Scientist: The target is a FeoA family protein from Spirochaetaceae, and this sequence may be one domain of it: MCTLDRLSAGCRGVIDSLQGGNGFISRVSAIGFTPDTVVTMVSRRGRGPVLVWLRDSEVALGRGEAAKITVREVL
The binder is a nanobody, and its starting sequence is: QVQLVESGGGLVQAGGSLRLSCAASGSTLNIYIMGWYRQAPGKQREVVATSTYDGVTPYADSVKGRFTISRDNDKNTVDLQMNNLKPEDTADYYCRARQFVSDYDLDSYWGQGTQVTVSS

Backbone model:
Amino acid sequence: MCTLDRLSAGCRGVIDSLQGGNGFISRVSAIGFTPDTVVTMVSRRGRGPVLVWLRDSEVALGRGEAAKITVREVL
Amino acid sequence: QVQLVESGGGLVQAGGSLRLSCAASGSTLNIYIMGWYRQAPGKQREVVATSTYDGVTPYADSVKGRFTISRDNDKNTVDLQMNNLKPEDTADYYCRARQFVSDYDLDSYWGQGTQVTVSS
């Protein structure tokens, strides 16, 4: 298990849990970051934001936001 | 600011192949995360393939093994090779260029689309 920001580019994970305040959790859950949803890491640009595939969409998150999302890595 | 023009769409029989091309102008592709998307009638637009400048190329599960995204820096194009086409691949196909502008935001540019019809 790791946070989403640590998922290697090209790798997939299954969302386990979200950390943080109610505002953050509500916003990212509405986008589709919910437990059991599959996410694919597309791009990590230096220490900046990450780009991930979520469902049929490509979504950008700040590195700090991604660090609040725990995933189970898929082999 | 980049402008994108897709080409290569058309009518093809199931099992056939097509190669889509997205020509960029106004900027070089090497600063963008490029993608191909498609939209079938009555459905939401969906991501099909992405190409990063780091060489990461994820594909939608429905097209893995059949579609290949590639870049040509000399021509400033990004192509989608589509093999073993199926009727369910029928859609308008769109090229998209994305560029990070902040920790939480990306600029996004779309082409006009090219129609692919796969007949049985």
Every structure and every effect on binding discussed here is a computer prediction, not a laboratory measurement.

Scientist: The first candidate carries D103->E in CDR3. How does it compare with the starting design?

Colleague: The substitution is predicted to be beneficial, so E103 enters the parent. D103 sits at the edge of the interface, near the target's G48, P49, L61 and G62. E103 keeps the negative charge on a slightly longer side chain, and stays close only to G48 and P49. The binder's Y104 also gives up its packing on G62. The contacts therefore don't explain the gain.

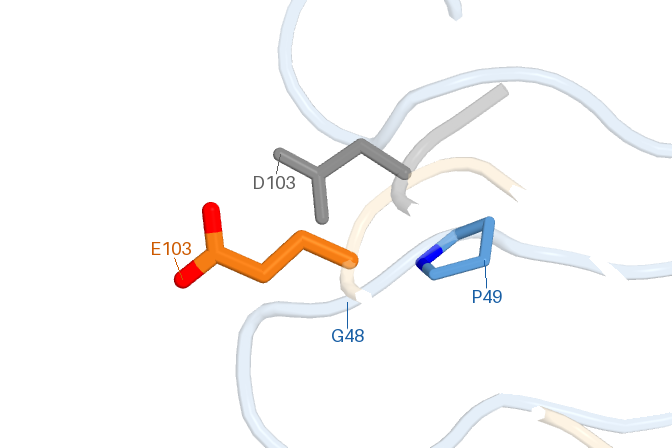
Close-up of D103->E, with the old side chain in gray, the new one in orange and the target's G48 and P49 in blue. Dashes in these pictures mark polar contacts in a single prediction; the text goes by what most predictions agree on, which may be fewer bonds.

Scientist: What about F100->W, also in CDR3?

Colleague: Here the substitution is predicted to be deleterious, and F100 stays. In the parent, F100 lies against the target's S43, R44, R45 and P49. W100 moves over to P49, V50, L51 and A60. Meanwhile the binder's T50 loses its hydrogen bond to the target's W53, and L106 loses its packing on L51. A likely reason is size: the larger ring may gain its new contacts at its neighbors' expense.

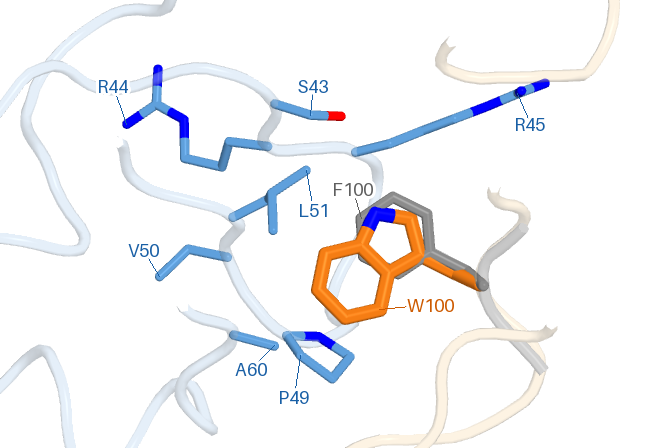
Close-up of F100->W beside target residues including R45, P49, L51 and A60.

Scientist: The next candidate combines I33->P in CDR1 with R96->S and D105->E in CDR3. What happens?

Colleague: Together they are predicted to be strongly deleterious, and the parent is unchanged. P33 still packs on the target's L51 but no longer on S43. R96 lies near E58, whereas S96 reaches nothing steadily. E105 stays near P49, just as D105 did. Elsewhere, the binder's V47 loses its backbone hydrogen bond with D56, and T50 loses the one to W53. Removing a positive charge near E58 may contribute, but the three effects can't be separated.

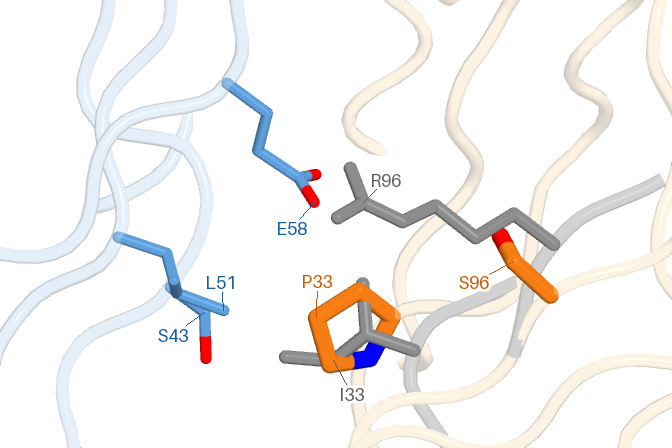
Close-up of I33->P and R96->S, with the target's S43, L51 and E58.

Scientist: And Y104->F in CDR3, which takes away only a hydroxyl?

Colleague: That is predicted to be neutral, so Y104 is kept. Both side chains lie loosely near the target's P49, and no other contact shifts. The hydroxyl has no visible partner on the target, which probably explains why its loss costs so little.

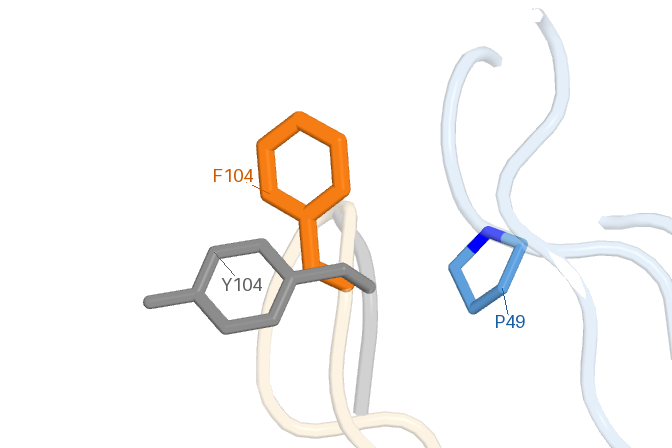
Close-up of Y104->F near the target's P49.

Scientist: Position 103 comes up again, this time with E103->Y. Does an aromatic ring suit it?

Colleague: No, the substitution is predicted to be deleterious, and E103 remains. Y103 actually makes firmer contact than the glutamate, packing on the target's R47 and G48, although the binder's V47 loses its packing on D56. What disappears is the negative charge, and this part of the target is rich in arginine. That loss may outweigh the added packing.

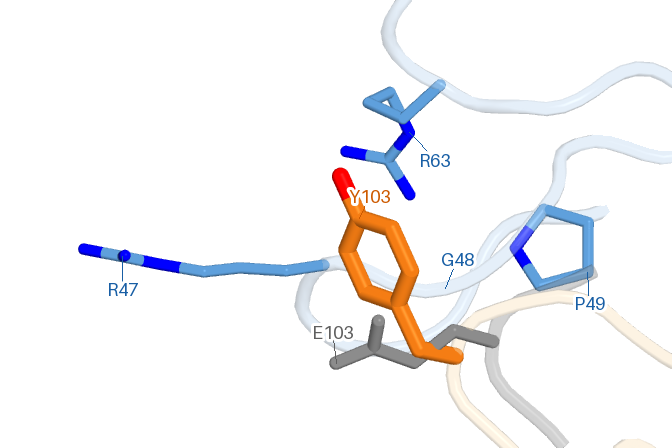
Close-up of E103->Y, with the target's R47, G48, P49 and R63.

Scientist: How does T52->F in CDR2 fare?

Colleague: It is predicted to be strongly deleterious, and T52 stays. In the parent, this small side chain packs on the target's V42. With F52, the prediction no longer settles on a reliable arrangement of the complex, so there are no new contacts to interpret. Bulk is the probable problem, since phenylalanine is much larger than threonine.

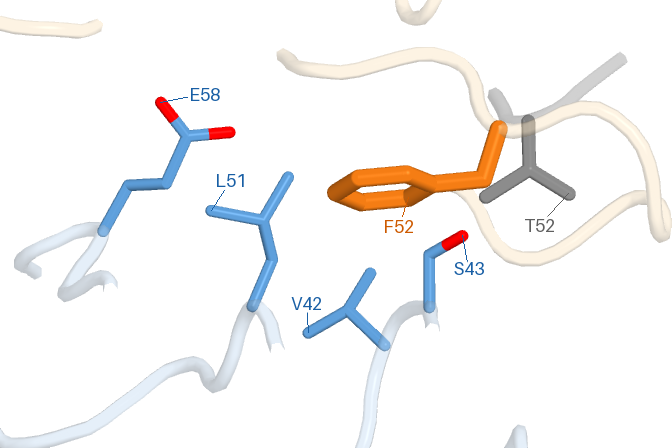
Close-up of T52->F, with the target's V42, S43, L51 and E58.

Scientist: Another candidate makes three changes: T50->R and Y53->G in CDR2, and L106->T in CDR3. What is the outcome?

Colleague: The combination is predicted to be strongly deleterious, and the parent carries on. There, T50 hydrogen-bonds to the target's W53 and E58, Y53 hydrogen-bonds to R45, and L106 packs on L51. The variant's binding arrangement can't be predicted with confidence. Glycine has no side chain to reach R45, and threonine is less greasy than leucine against L51. Either could hurt, but nothing here isolates them.

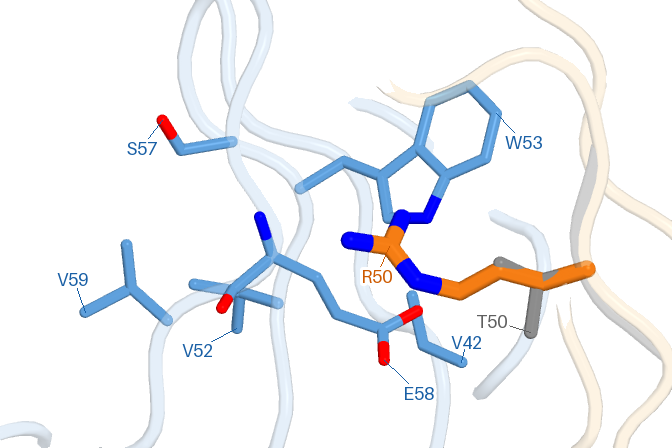
Close-up of T50->R, the variant laid onto the earlier design's pose, near target residues including W53 and E58.

Scientist: What does Y104->M do?

Colleague: This one is predicted to be deleterious, so Y104 stays. Methionine remains near the target's P49 and comes close to G62 as well, so the contacts offer no reason for the loss. Since phenylalanine was tolerated here, an aromatic ring may be what the position prefers.

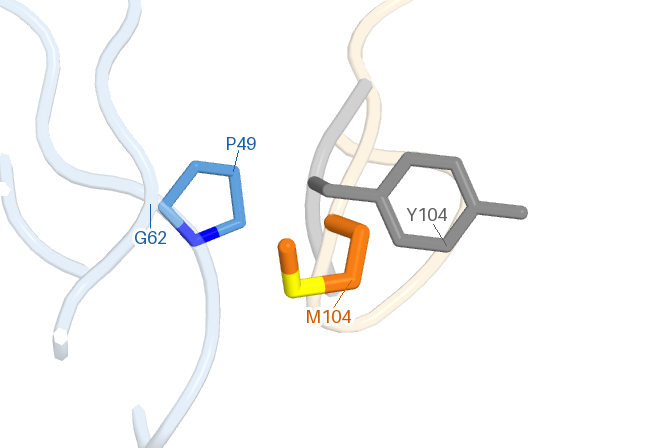
Close-up of Y104->M, with the target's P49 and G62.

Scientist: Now R98->F in CDR3, which swaps a charged side chain for a greasy ring. Which way does it go?

Colleague: It is predicted to be beneficial, and F98 joins the parent. R98 had a salt bridge with the target's E58 and a hydrogen bond to that residue's backbone. F98 gives up both and packs on L51 instead. Around it, the binder's Y37 and V47 now pack on E58, while V47 loses its packing on D56 and its backbone hydrogen bond there. Burying a nonpolar ring against leucine seems to be worth more here than the salt bridge.

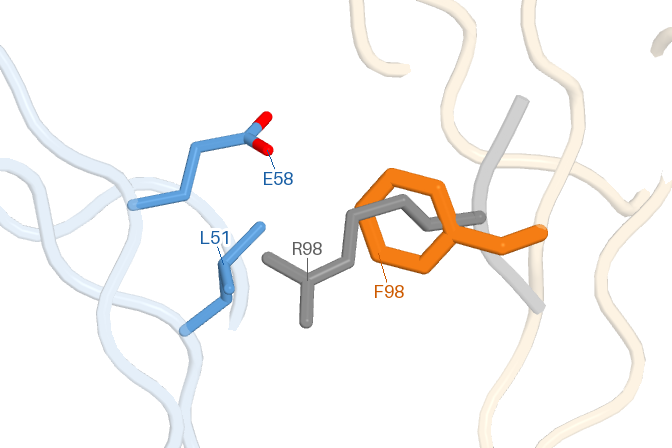
Close-up of R98->F, with the target's L51 and E58.

Scientist: With F98 in place, what about E103->L?

Colleague: The substitution is predicted to be deleterious, and E103 holds its place. The glutamate lies near the target's P49, G62 and R63, while L103 packs on P49 alone. The binder's V47 also loses its packing on S57. As with tyrosine, the negative charge is gone from an arginine-bearing region, which is a plausible cause.

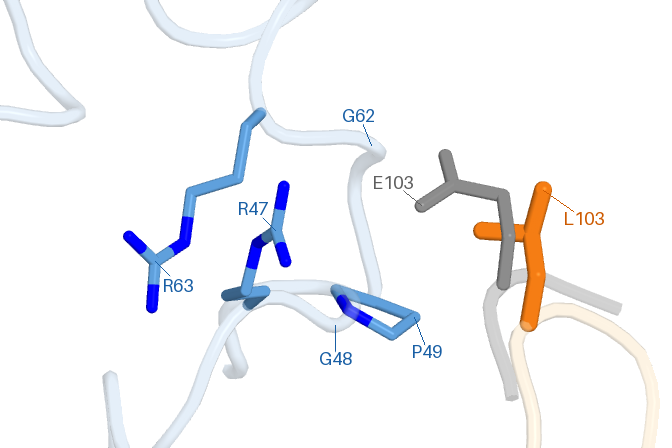
Close-up of E103->L, with target residues including P49, G62 and R63.

Scientist: F100->W is tried again in this newer parent. Does the context matter?

Colleague: It seems to, because the substitution is now predicted to be neutral. It isn't carried forward. F100 currently packs on the target's P49, L51 and A60. W100 keeps P49 and A60 but loses L51, and the binder's V47 loses S57. Both residues offer a broad aromatic surface, which may be why the exchange is nearly even this time.

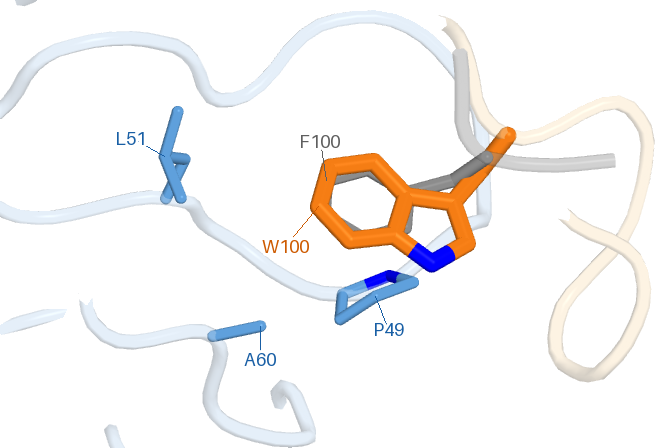
Close-up of F100->W in the newer parent, with the target's P49, L51 and A60.

Scientist: And Y59->R, at the end of CDR2?

Colleague: Predicted to be deleterious; Y59 is retained. Both side chains hover near the target's W53 and D56 without packing firmly. A positive charge near D56 might have been expected to help, so the contacts leave this loss unexplained.

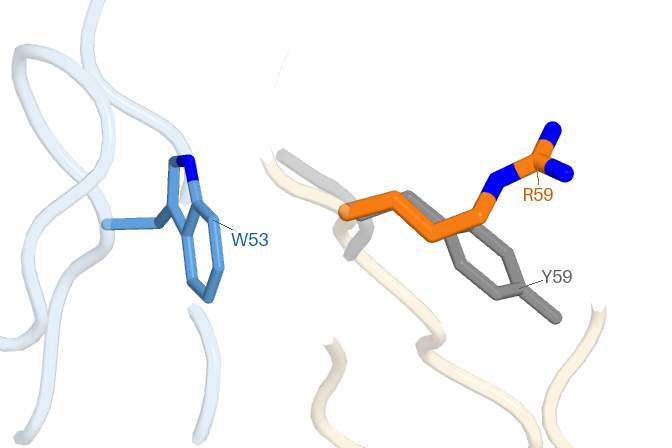
Close-up of Y59->R near the target's W53.

Scientist: The following candidate joins D54->W and Y59->L in CDR2 with S102->E in CDR3. What is predicted?

Colleague: A strongly deleterious effect, leaving the parent as it was. D54 forms a salt bridge with the target's R45, Y59 lies near W53 and D56, and S102 is close to P49. No trustworthy pose emerges for the variant. Tryptophan can't replace the aspartate's charge opposite R45, which may be a large part of the cost, though the other two changes are mixed in.

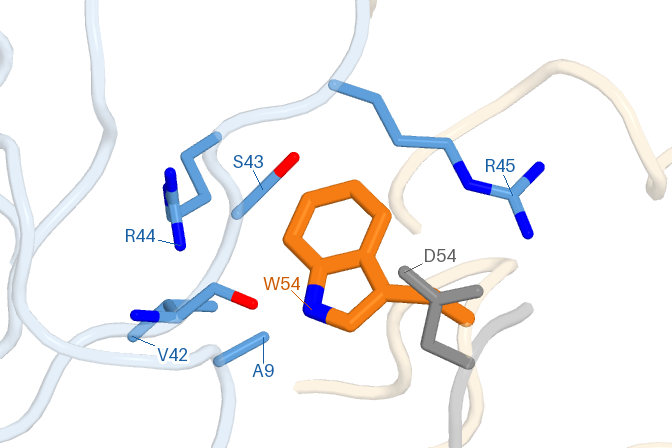
Close-up of D54->W, the variant laid onto the earlier design's pose, near target residues including V42 and R45.

Scientist: What if T52->I and V56->K in CDR2 are combined with F100->G in CDR3?

Colleague: The trio is predicted to be strongly deleterious, and none of it is kept. In the parent, T52 packs on the target's V42, V56 on A9, G10 and V42, and F100 on P49, L51 and A60. The variant's placement is too uncertain to read. Lysine would bring a charge to a mostly nonpolar patch, and glycine would remove the aromatic ring, so both are suspects, but neither is tested alone.

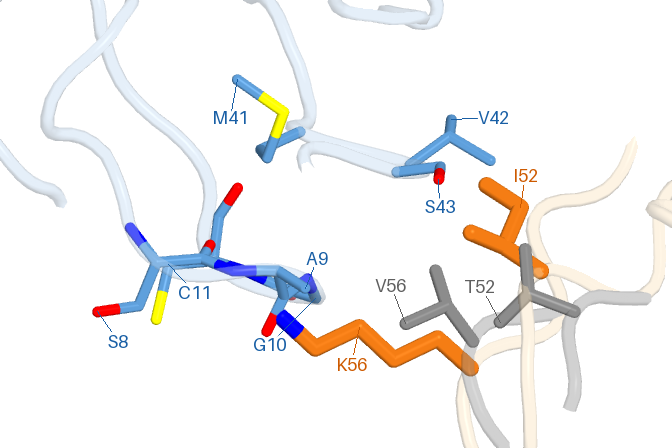
Close-up of V56->K and T52->I, the variant laid onto the earlier design's pose, near target residues including A9, G10 and V42.

Scientist: Next come T52->S and Y53->E in CDR2, along with S108->D in CDR3. How do they do?

Colleague: As a set they are predicted to be strongly beneficial, and all three enter the parent. S52 still packs on the target's V42 and adds a hydrogen bond to its backbone. E53 keeps its packing on R45 and hydrogen-bonds to S43. Position 108 has no steady target contact before or after. The binder's I33 gains packing on S43, while V47 loses S57. A negative side chain beside R45 is a sensible match, but the gain belongs to the set, not to any one member.

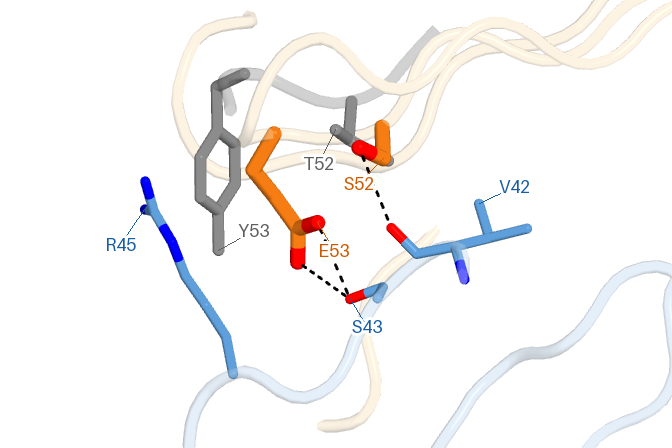
Close-up of T52->S and Y53->E, with the target's V42, S43 and R45.

Scientist: Then I33->M in CDR1 is paired with E53->R and P58->A in CDR2. What changes?

Colleague: This candidate is predicted to be strongly deleterious, so I33, E53 and P58 remain. They respectively pack on the target's S43 and L51, bond to S43 while packing on R45, and pack on W53. The model finds no dependable pose for the replacements. An arginine at 53 would face the target's R45 with like charge, a likely penalty, yet the other two changes could matter too.

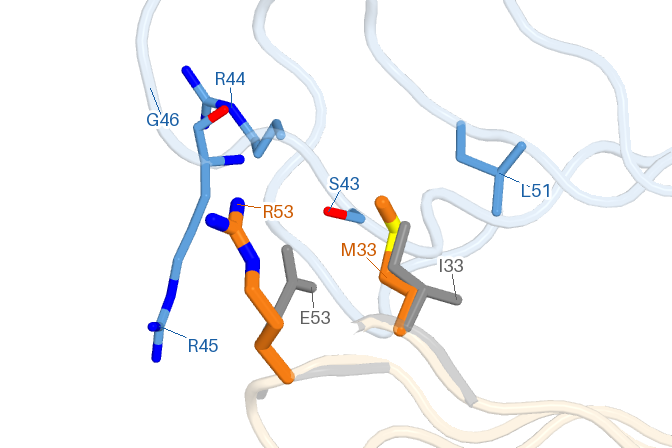
Close-up of I33->M and E53->R, the variant laid onto the earlier design's pose, near target residues including S43, R45 and L51.

Scientist: Does N30->E in CDR1 make a difference?

Colleague: It is predicted to be neutral, and the parent keeps N30. The asparagine lies only loosely near the target's R45, and E30 has no steady contact at all. A position this marginal probably has little influence either way.

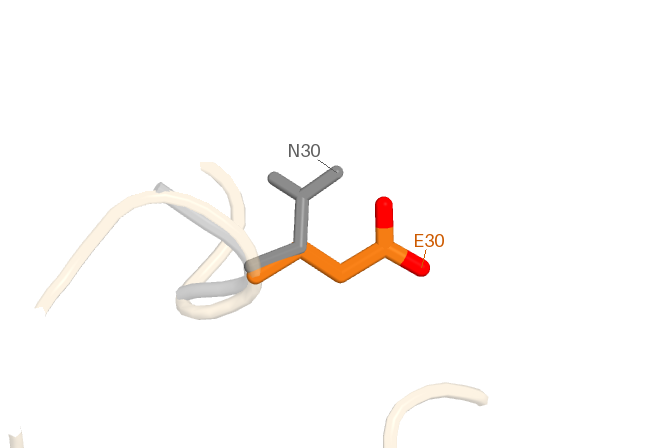
Close-up of N30->E, where no target residue is close enough to be drawn.

Scientist: What about S52->N in CDR2 together with F98->P and S102->Y in CDR3?

Colleague: Predicted to be strongly deleterious, so the parent stands. N52 preserves the packing on the target's V42 and the hydrogen bond to its backbone. P98, however, is only loosely near L51, and Y102 loses its proximity to G48 and P49. The binder's Y37 drops both its hydrogen bond and its packing on E58. Losing the aromatic ring at 98 is the most visible change, but this candidate doesn't isolate it.

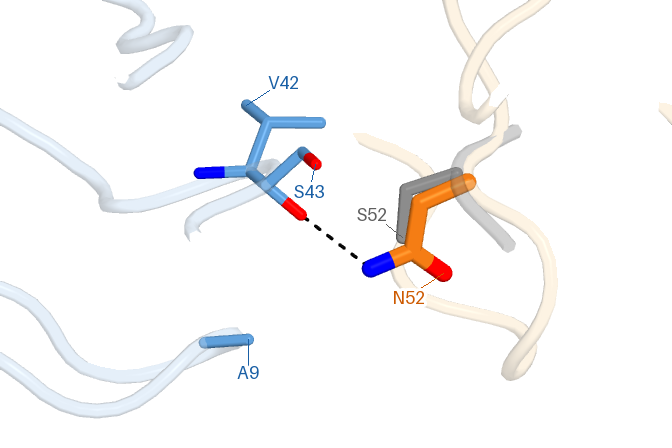
Close-up of S52->N, with the target's A9, V42 and S43.

Scientist: And F98->G on its own?

Colleague: That single substitution is predicted to be strongly deleterious, and F98 stays. Glycine leaves no steady contact where the ring packed on the target's L51. The binder's Y37 also loses its packing on E58, though T50 gains some there. With only one residue changed, the loss can be tied to removing the phenylalanine side chain.

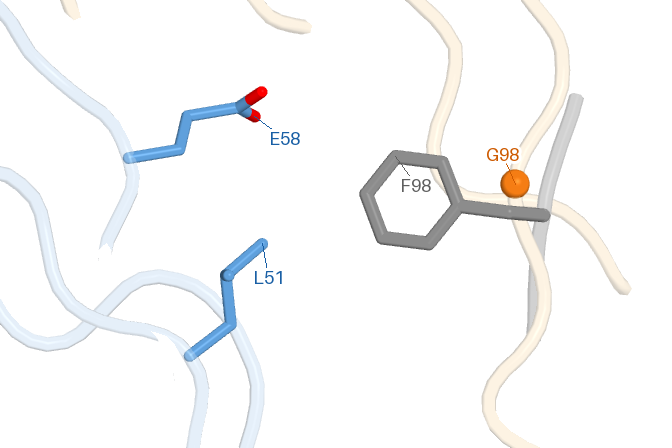
Close-up of F98->G, with the target's L51 and E58.

Scientist: Which design finishes as the best, then?

Colleague: The parent that took in S52, E53 and D108, on top of E103 and F98. It is predicted to be far better than the starting design, and its sequence is: QVQLVESGGGLVQAGGSLRLSCAASGSTLNIYIMGWYRQAPGKQREVVATSSEDGVTPYADSVKGRFTISRDNDKNTVDLQMNNLKPEDTADYYCRAFQFVSEYDLDDYWGQGTQVTVSS

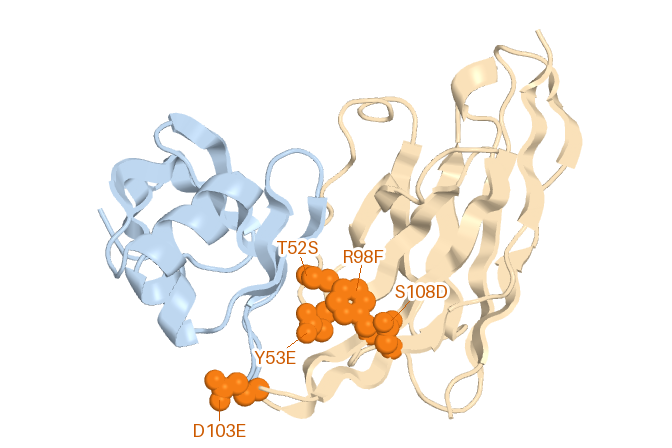
The whole final complex, with the target in pale blue, the binder in pale orange and the side chains that differ from the start as orange spheres.

Scientist: So what does this target want from a binder?

Colleague: The predictions favor a nonpolar center with well-placed charges around it. At the center is the target's L51, met by I33, F98 and F100. Position 98 has the clearest evidence: phenylalanine beats arginine, and glycine is much worse. Position 100 suits an aromatic ring, with tryptophan's reception depending on the parent.

In CDR2, position 52 favors a small side chain against V42. Phenylalanine alone is strongly unfavorable there, while serine's benefit came with other changes. V56 suits the nonpolar surface of A9, G10 and V42, and P58 packs on W53, though both were only replaced in combinations.

Charge matters at the rim. D54 and E53 suit the target's R45, and R96 suits E58, again with the caution that these positions were never tested singly. At 103, glutamate is preferred to aspartate, tyrosine and leucine. At 104, either tyrosine or phenylalanine serves better than methionine.

What to avoid, then, is bulk at 52, loss of the ring at 98 and loss of the acid at 103. Positive charge at 53 or 56 also looks risky, though less certainly. And a salt bridge isn't automatically worth keeping: at 98, the predictions favor packing on L51 over pairing with E58.